Q: The target is a muconolactone isomerase domain-containing protein from Dictyobacter, possibly just one domain of it.

Target sequence: MKWMIDITFKEGSQAELGQLVQQERQHVAEGKAQGLIDGLYISAPDVARPQVWIIVNGDTEEQVRQYLSTFPMFPYMTPTIIKLV

Starting nanobody, numbered sequentially along the chain: QVQLQESGGGLVQAGGSLRLSCAASGNLSRFVYAGWYRQAPGKEREFVASINILGKTDYADSVKGRFTISRDNAKNTVYLQMNSLKPEDTAVYYCAVSKLKSLRLPENVDYWGQGTQVTVSS

The two are predicted to dock like this:
């Protein structure tokens, strides 16, 4: 089953996010290599609010929330999880 | 730091079943992968099964169709249901977890359990 995770980031977290970029990239790269992440899309740098969309393969919304909780940037995320067909 | 404790091992006749449990002392949801290895006397430790945090399973060819792995993060527990047991399944079974990388390679394991003996008599 596929899920879309629509992620925005908490206001005022830019410094913390900057320190986590490399760890986040490594986490994403491994997730793609192992087939947990089907796709990842990032808003263009010129849009007003940065946003990330991640497509994952999972059995339940709870599992998807638990996977997202393993991401280095998770404490600064505001996620919305949407079931896909 | 996480500690892993296996239970449910024992002696069983060939064709029988056992269910192993692995209790984690910490938050199991920190680990993308959880799974099982086994080691028979005089042999190297070998991969048995893994389950990732999204529910996808991976099995060694020798156990496919007979063993079923499951994971309950709320209870911090990993399970291995072993059916149609054979004498060659006799081994010490180890629980294993990895924060990020596949359990197919033993060097990716972050924490090992203490092991539980499974003995299958013919």
């Amino acid at each position: 089953m596929k899920w879309m995770i629509d992620i925005t980031f908490k206001e005022g977290s830019q410094a913390e996010l900057g320190q986590l970029v490399q760890q986040e990239r490594q986490h994403v790269a491994e997730g793609k290599a192992q087939g947990l992440i089907d796709g990842l899309y990032i808003s263009a740098p010129d849009v007003a609010r940065p946003q990330v969309w991640i497509i994952v393969n999972g059995d339940t919304e709870e599992q998807v929330r638990q996977y997202l909780s393993t991401f280095p940037m998770f404490p600064y995320m505001t996620p919305t999880i949407i079931k896909l067909v | 730091q996480v500690q892993l404790q296996e239970s449910g091992g024992g002696l069983v006749q060939a064709g029988g079943s056992l269910r192993l449990s692995c209790a984690a002392s910490g938050n199991l949801s920190r680990f993308v992968y959880a799974g099982w290895y086994r080691q028979a006397p005089g042999k190297e430790r070998e991969f048995v099964a893994s389950i990732n945090i999204l529910g996808k399973t991976d099995y060694a060819d020798s156990v496919k169709g007979r063993f079923t792995i499951s994971r309950d993060n709320a209870k911090n527990t990993v399970y291995l249901q072993m059916n149609s047991l054979k004498p060659e399944d006799t081994a010490v079974y180890y629980c294993a977890v990895s924060k990020l990388k596949s359990l197919r390679l033993p060097e990716n394991v972050d924490y090992w359990g203490q092991g539980t003996q499974v003995t299958v008599s013919s």

All structures and binding effects discussed here are computed predictions, not measurements.

Q: What does R30->K + G55->S do to the nanobody?

A: This mutant ranks lower than the starting design, which remains the parent sequence. In CDR1, lysine only grazes target T70, as arginine does. In CDR2, G55 lies at the fringe of target D59 and Q63, and serine adds a hydrogen bond to Q63. Binder L100 picks up target Q26, but framework N73 stops packing against target Q66. That loss, or the loss of glycine's backbone freedom, may outweigh the gains.

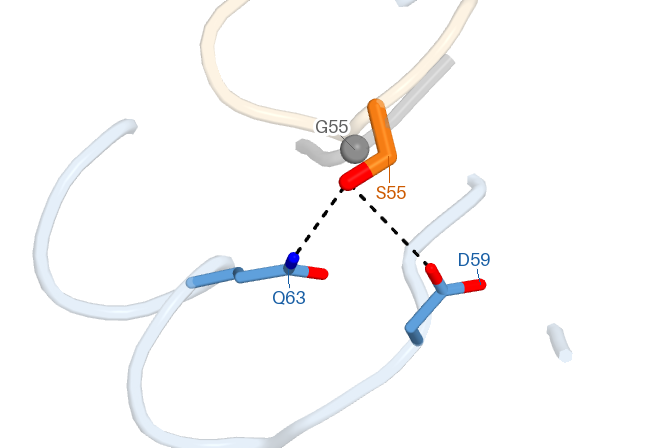
G55->S near target D59 and Q63, with the old side chain in gray, the new one in orange and target residues in blue. Here and below, any dashes link polar atoms that lie close in one sampled model; the description keeps to bonds found in a majority of the models.

Q: And L100->E + K101->R, in CDR3?

A: The pair outperforms the parent in silico and becomes the new parent sequence. L100 rests against H27 and E30 on a target helix. Glutamate keeps those contacts, reaches target Q26, and hydrogen-bonds to both Q26 and H27. Arginine packs against target E30, which lysine only brushes. Both changes make chemical sense, since a carboxylate can accept hydrogen bonds and arginine complements an acid, but this mutant cannot separate their contributions.

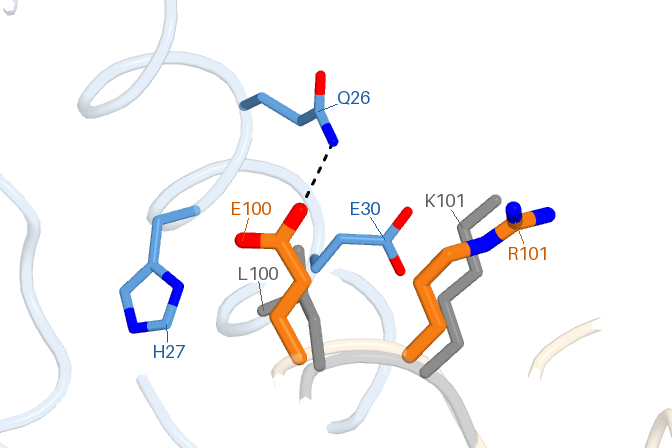
L100->E + K101->R with target Q26, H27 and E30.

Q: How does V32->I fare in CDR1?

A: It is inferior by the score. Isoleucine keeps valine's packing on target Y67 and T70 and extends to L36, while binder Y33 gains a hydrogen bond to target Q34. However, binder E100 loses its bond to target Q26. The extra methyl group may shift the fit enough to disturb CDR3, so V32 stays.

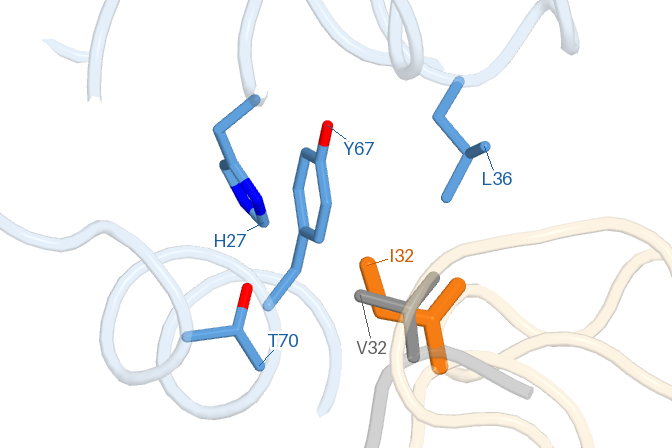
V32->I among target H27, L36, Y67 and T70.

Q: What about L54->M + G55->R in CDR2?

A: The mutant underperforms in silico. Binder L54 nestles among target L36, N57, G58, Q63, V64 and Y67, and methionine retains all of these but N57. Arginine merely skims target Q63 and Q66, and binder N73 no longer packs on Q66. A flexible, unbranched chain may fill this hydrophobic pocket less well than leucine, though replacing the glycine could also be responsible.

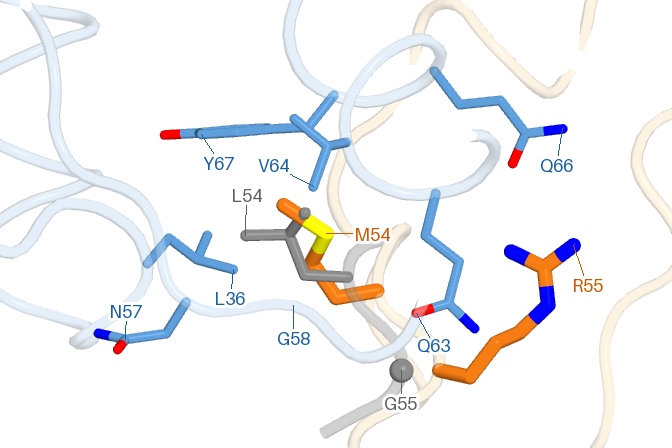
L54->M + G55->R with target L36, N57, G58, Q63, V64, Q66 and Y67.

Q: Where does Y33->T + I53->P land?

A: Far below the parent sequence in the ranking. In the parent, CDR1's Y33 leans on target Q34, and CDR2's I53 on target Q66 and Y67. The mutant has no reliable docking, so its contacts are unknown. Threonine has much less reach than tyrosine, and proline constrains the backbone right beside binder L54. Either could undermine the fit.

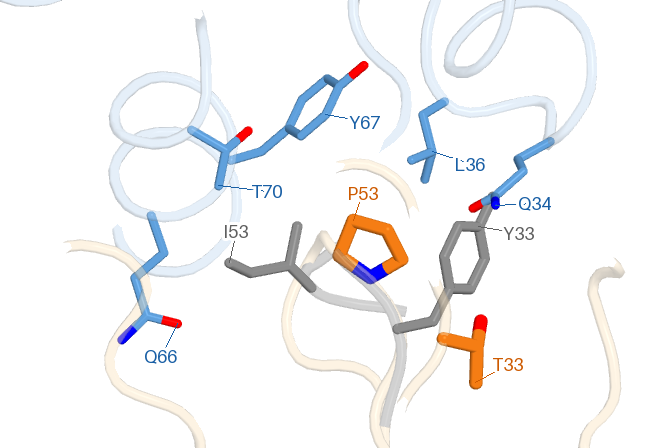
Y33->T + I53->P near target Q34, L36, Q66, Y67 and T70.

Q: What happens with R30->N + L54->Q?

A: It is greatly inferior by the score, and the prediction cannot place the nanobody with confidence. Binder R30 has only a glancing contact with target T70, so position 54 is the likelier cause. Glutamine would put a polar amide against target L36, V64 and Y67, where it may find little to compensate for shedding its water.

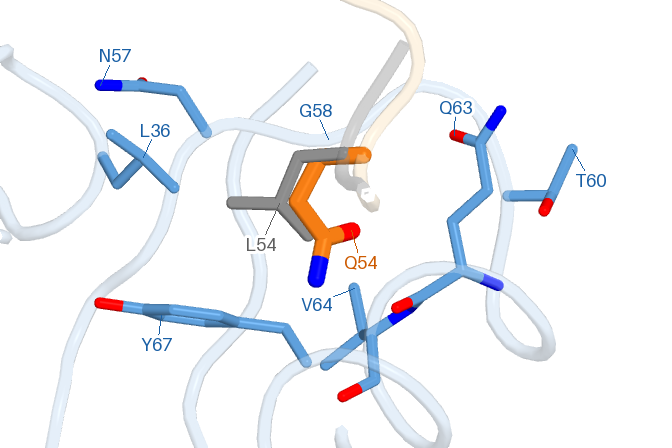
L54->Q laid onto the parent's pose, with target L36, N57, G58, Q63, V64 and Y67.

Q: How about L54->Y + G55->L?

A: This mutant ranks much lower, with no dependable binding arrangement. Both mutations add bulk at the tip of CDR2. Tyrosine may be too large for leucine's place between target L36 and Y67, and leucine at 55 may strain a turn that glycine accommodates near target D59 and Q63.

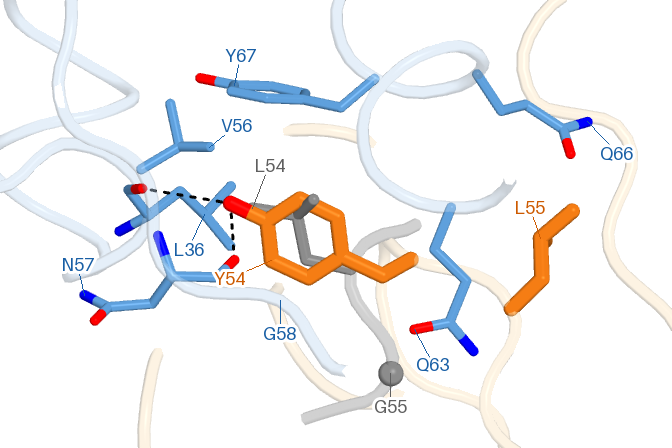
L54->Y + G55->L with target L36, V56, N57, G58, Q63, Q66 and Y67.

Q: What does Y33->W do alone?

A: It underperforms the parent in silico. Tryptophan lies against target Q34 just as tyrosine does, so the larger ring brings no new partner. The contacts don't explain the drop, and Y33 is kept.

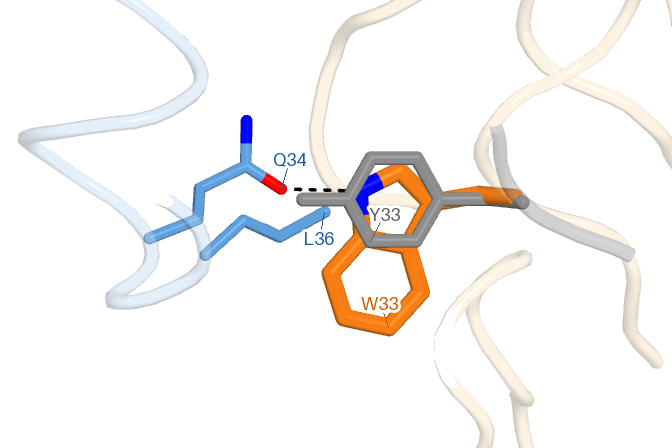
Y33->W beside target Q34 and L36.

Q: And R30->E + S102->D?

A: By the score, it is far inferior, and no convincing complex emerges. In the parent, R30 only brushes target T70, and CDR3's S102 only brushes target Q34, so lost contacts explain little. Together the mutations make the binder more negative, which may be unwelcome near a surface bearing target E30 and D59.

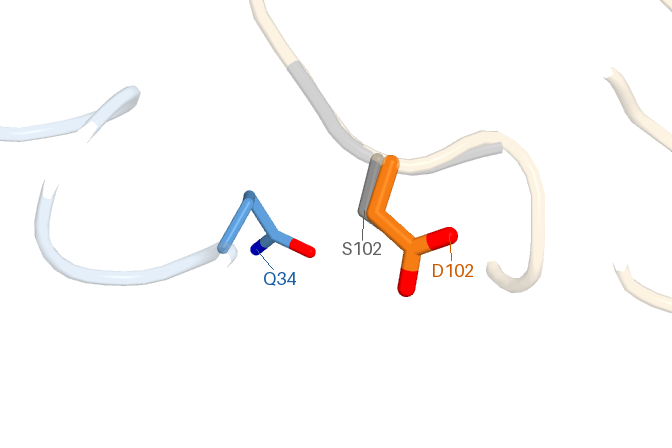
S102->D next to target Q34.

Q: How does S29->N + R30->L compare, in CDR1?

A: It ranks lower. Serine sits loosely by target Q66, S69 and T70, whereas asparagine packs against Q66. Leucine stays at the edge of target T70, like arginine. The contacts give no clear cause, though trading a charged residue for a largely unburied hydrophobic one may be a cost.

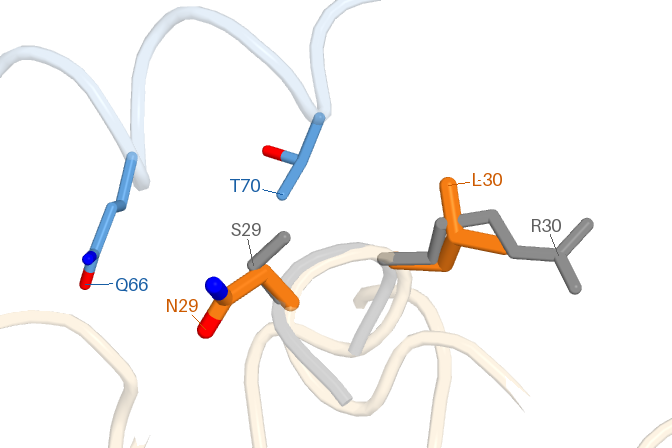
S29->N + R30->L with target Q66 and T70.

Q: What is the result of S98->E + E100->L in CDR3?

A: It underperforms badly in silico. Neither serine nor glutamate at 98 has a lasting contact with the target. Going back to leucine at 100 removes the hydrogen bonds to target Q26 and H27 and leaves only packing on H27, although binder Y33 gains a bond to target Q34. This fits a need for polar partners at 100, but E98 could also disturb the loop from within.

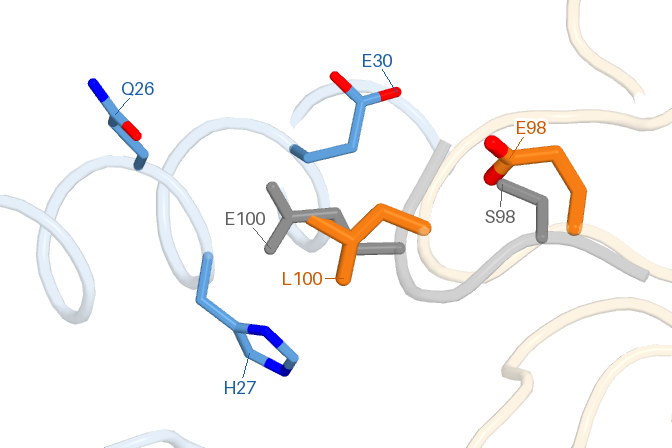
S98->E + E100->L with target Q26, H27 and E30.

Q: What about N52->S in CDR2?

A: It is superior by the score and joins E100 and R101 in the parent sequence. Serine packs on target L36, as asparagine does, and binder K56 now reaches L36 too. The smaller side chain plausibly lets the loop settle around that leucine. Binder E100 also stops packing on target E30, perhaps no sacrifice, since both are acidic.

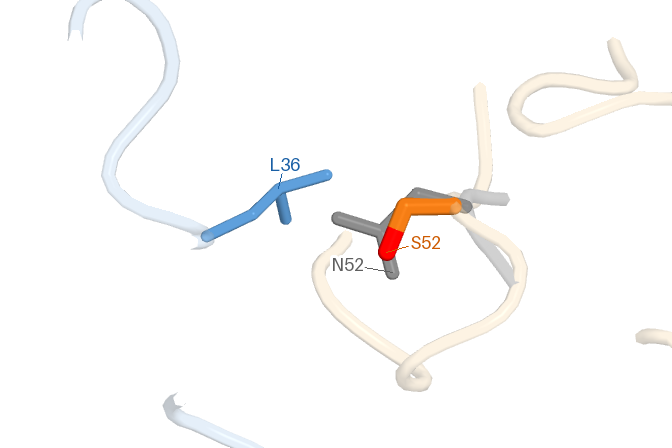
N52->S against target L36.

Q: How does I53->T + E100->H do?

A: It ranks far lower than the new parent. Threonine still meets target Q66 and Y67, but offers less hydrophobic surface than isoleucine. Histidine keeps the packing and hydrogen bond with target H27 but loses the bond to Q26. Binder L54 gains contact with target V56, evidently without making up the difference. Either mutation could account for the fall.

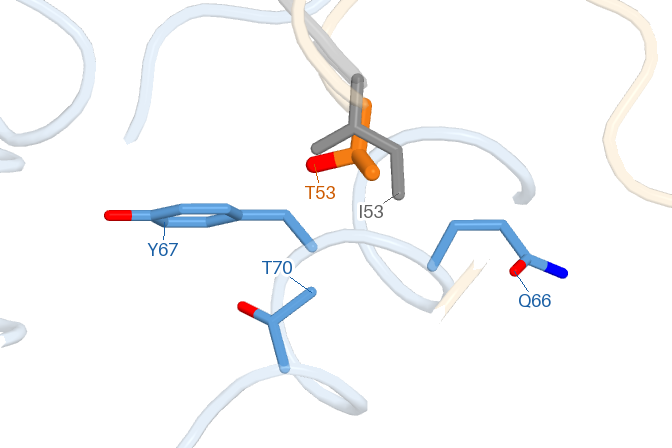
I53->T with target Q66, Y67 and T70.

Q: And L54->F by itself?

A: It is much inferior by the score, and the docking becomes uncertain. Leucine fills the pocket by target L36, V64 and Y67 while its backbone hydrogen-bonds to the backbone of target D59. This single mutation shows that hydrophobicity is not enough in these predictions. A broad, rigid ring probably cannot fit while keeping the backbones paired.

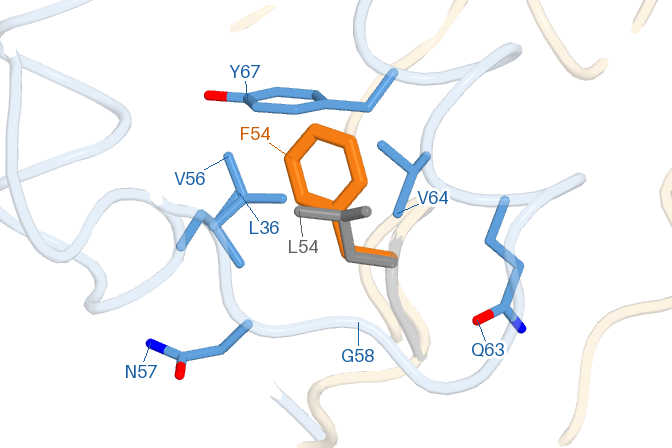
L54->F laid onto the parent's pose, with target L36, V56, N57, G58, Q63, V64 and Y67.

Q: What comes of I53->Y + L54->H?

A: In silico it underperforms by a wide margin, with no trustworthy placement on the target. Rings replace both the isoleucine against target Q66 and Y67 and the leucine in the adjoining pocket. Crowding is a plausible cause, and histidine also brings polarity to a hydrophobic site.

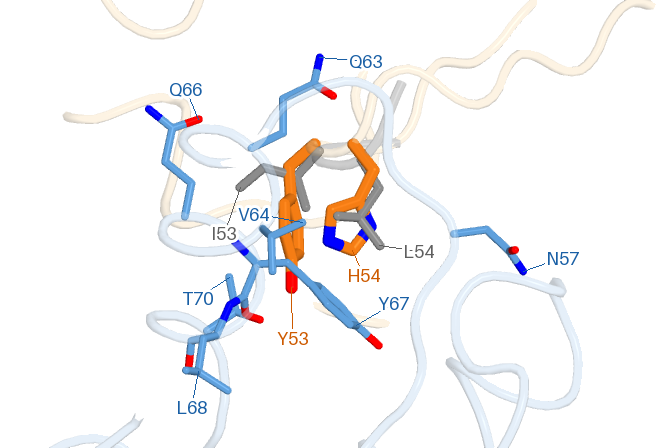
I53->Y + L54->H laid onto the parent's pose, with target N57, Q63, V64, Q66, Y67, L68 and T70.

Q: How does S29->A + L54->R rank?

A: Much lower, and the complex is not confidently modelled. Alanine removes the hydroxyl from binder S29, which in this parent rests on target Q66. Arginine is probably the greater disruption, since it would force a long, charged side chain into leucine's place by target V64 and Y67.

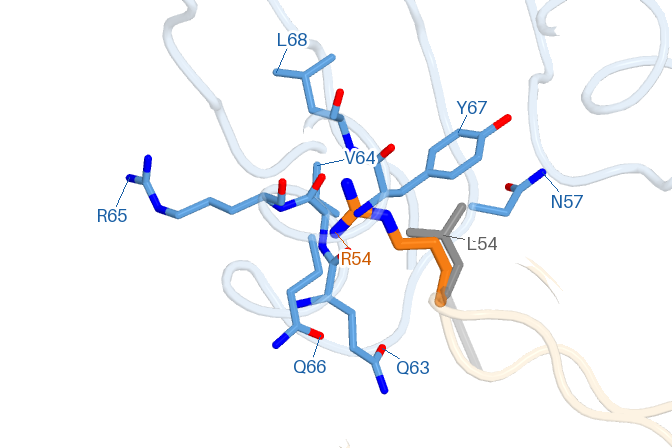
S29->A's partner mutation, L54->R, laid onto the parent's pose, with target N57, Q63, V64, R65, Q66, Y67 and L68.

Q: What about R101->K in CDR3?

A: It ranks about level with the parent sequence, which keeps R101. Lysine packs against target E30 just as arginine does, so either positive side chain seems to serve. This suggests that glutamate supplies most of the benefit of L100->E + K101->R, although the comparison here includes S52.

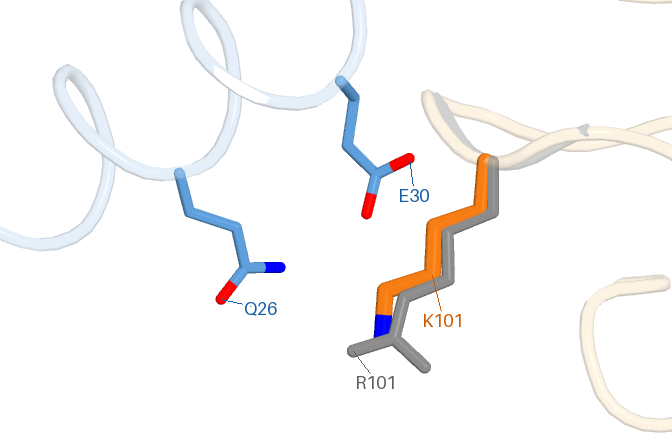
R101->K with target Q26 and E30.

Q: Which design is best overall?

A: The one carrying N52->S + L100->E + K101->R. It ranks far higher than the starting nanobody, and its interface is predicted with confidence.

Its sequence: QVQLQESGGGLVQAGGSLRLSCAASGNLSRFVYAGWYRQAPGKEREFVASISILGKTDYADSVKGRFTISRDNAKNTVYLQMNSLKPEDTAVYYCAVSKERSLRLPENVDYWGQGTQVTVSS

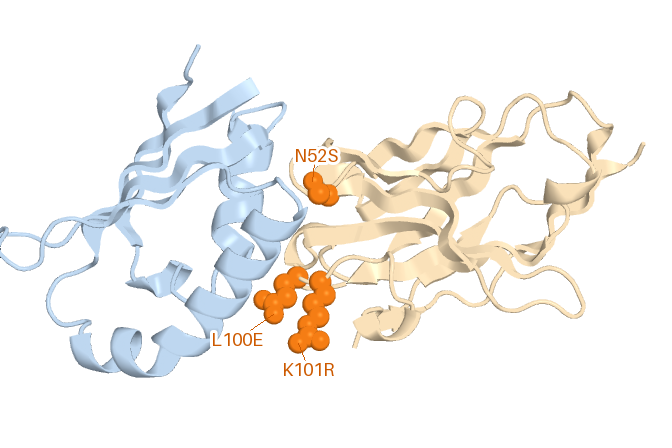
The final complex, with the target in pale blue, the binder in pale orange and the side chains that differ from the start as orange spheres.

Q: What does this target want from a binder?

A: The predictions favor a compact, hydrophobic CDR2 tip. Binder L54 sits among target L36, V64 and Y67 and pairs its backbone with D59. Every mutant replacing it ranks lower, the methionine mutant least severely. Beside it, binder I53 covers target Q66 and Y67, a small serine at 52 accompanies K56 against target L36, and glycine is the preferred choice at 55. Binder V32 packs on target Y67 and T70, and Y33 on target Q34 and L36, while binder S29 and N73 meet target Q66, the latter with a hydrogen bond.

In CDR3, the predictions favor polar complementarity: glutamate at 100 to hydrogen-bond with target Q26 and H27, and arginine or lysine at 101 against target E30.

They argue against aromatic, polar or charged residues at binder position 54 and against extra bulk at 32 or 33. Replacing I53, G55 or R30, or adding acids at 98 or 102, also looks unfavorable, though that evidence comes only from paired mutations.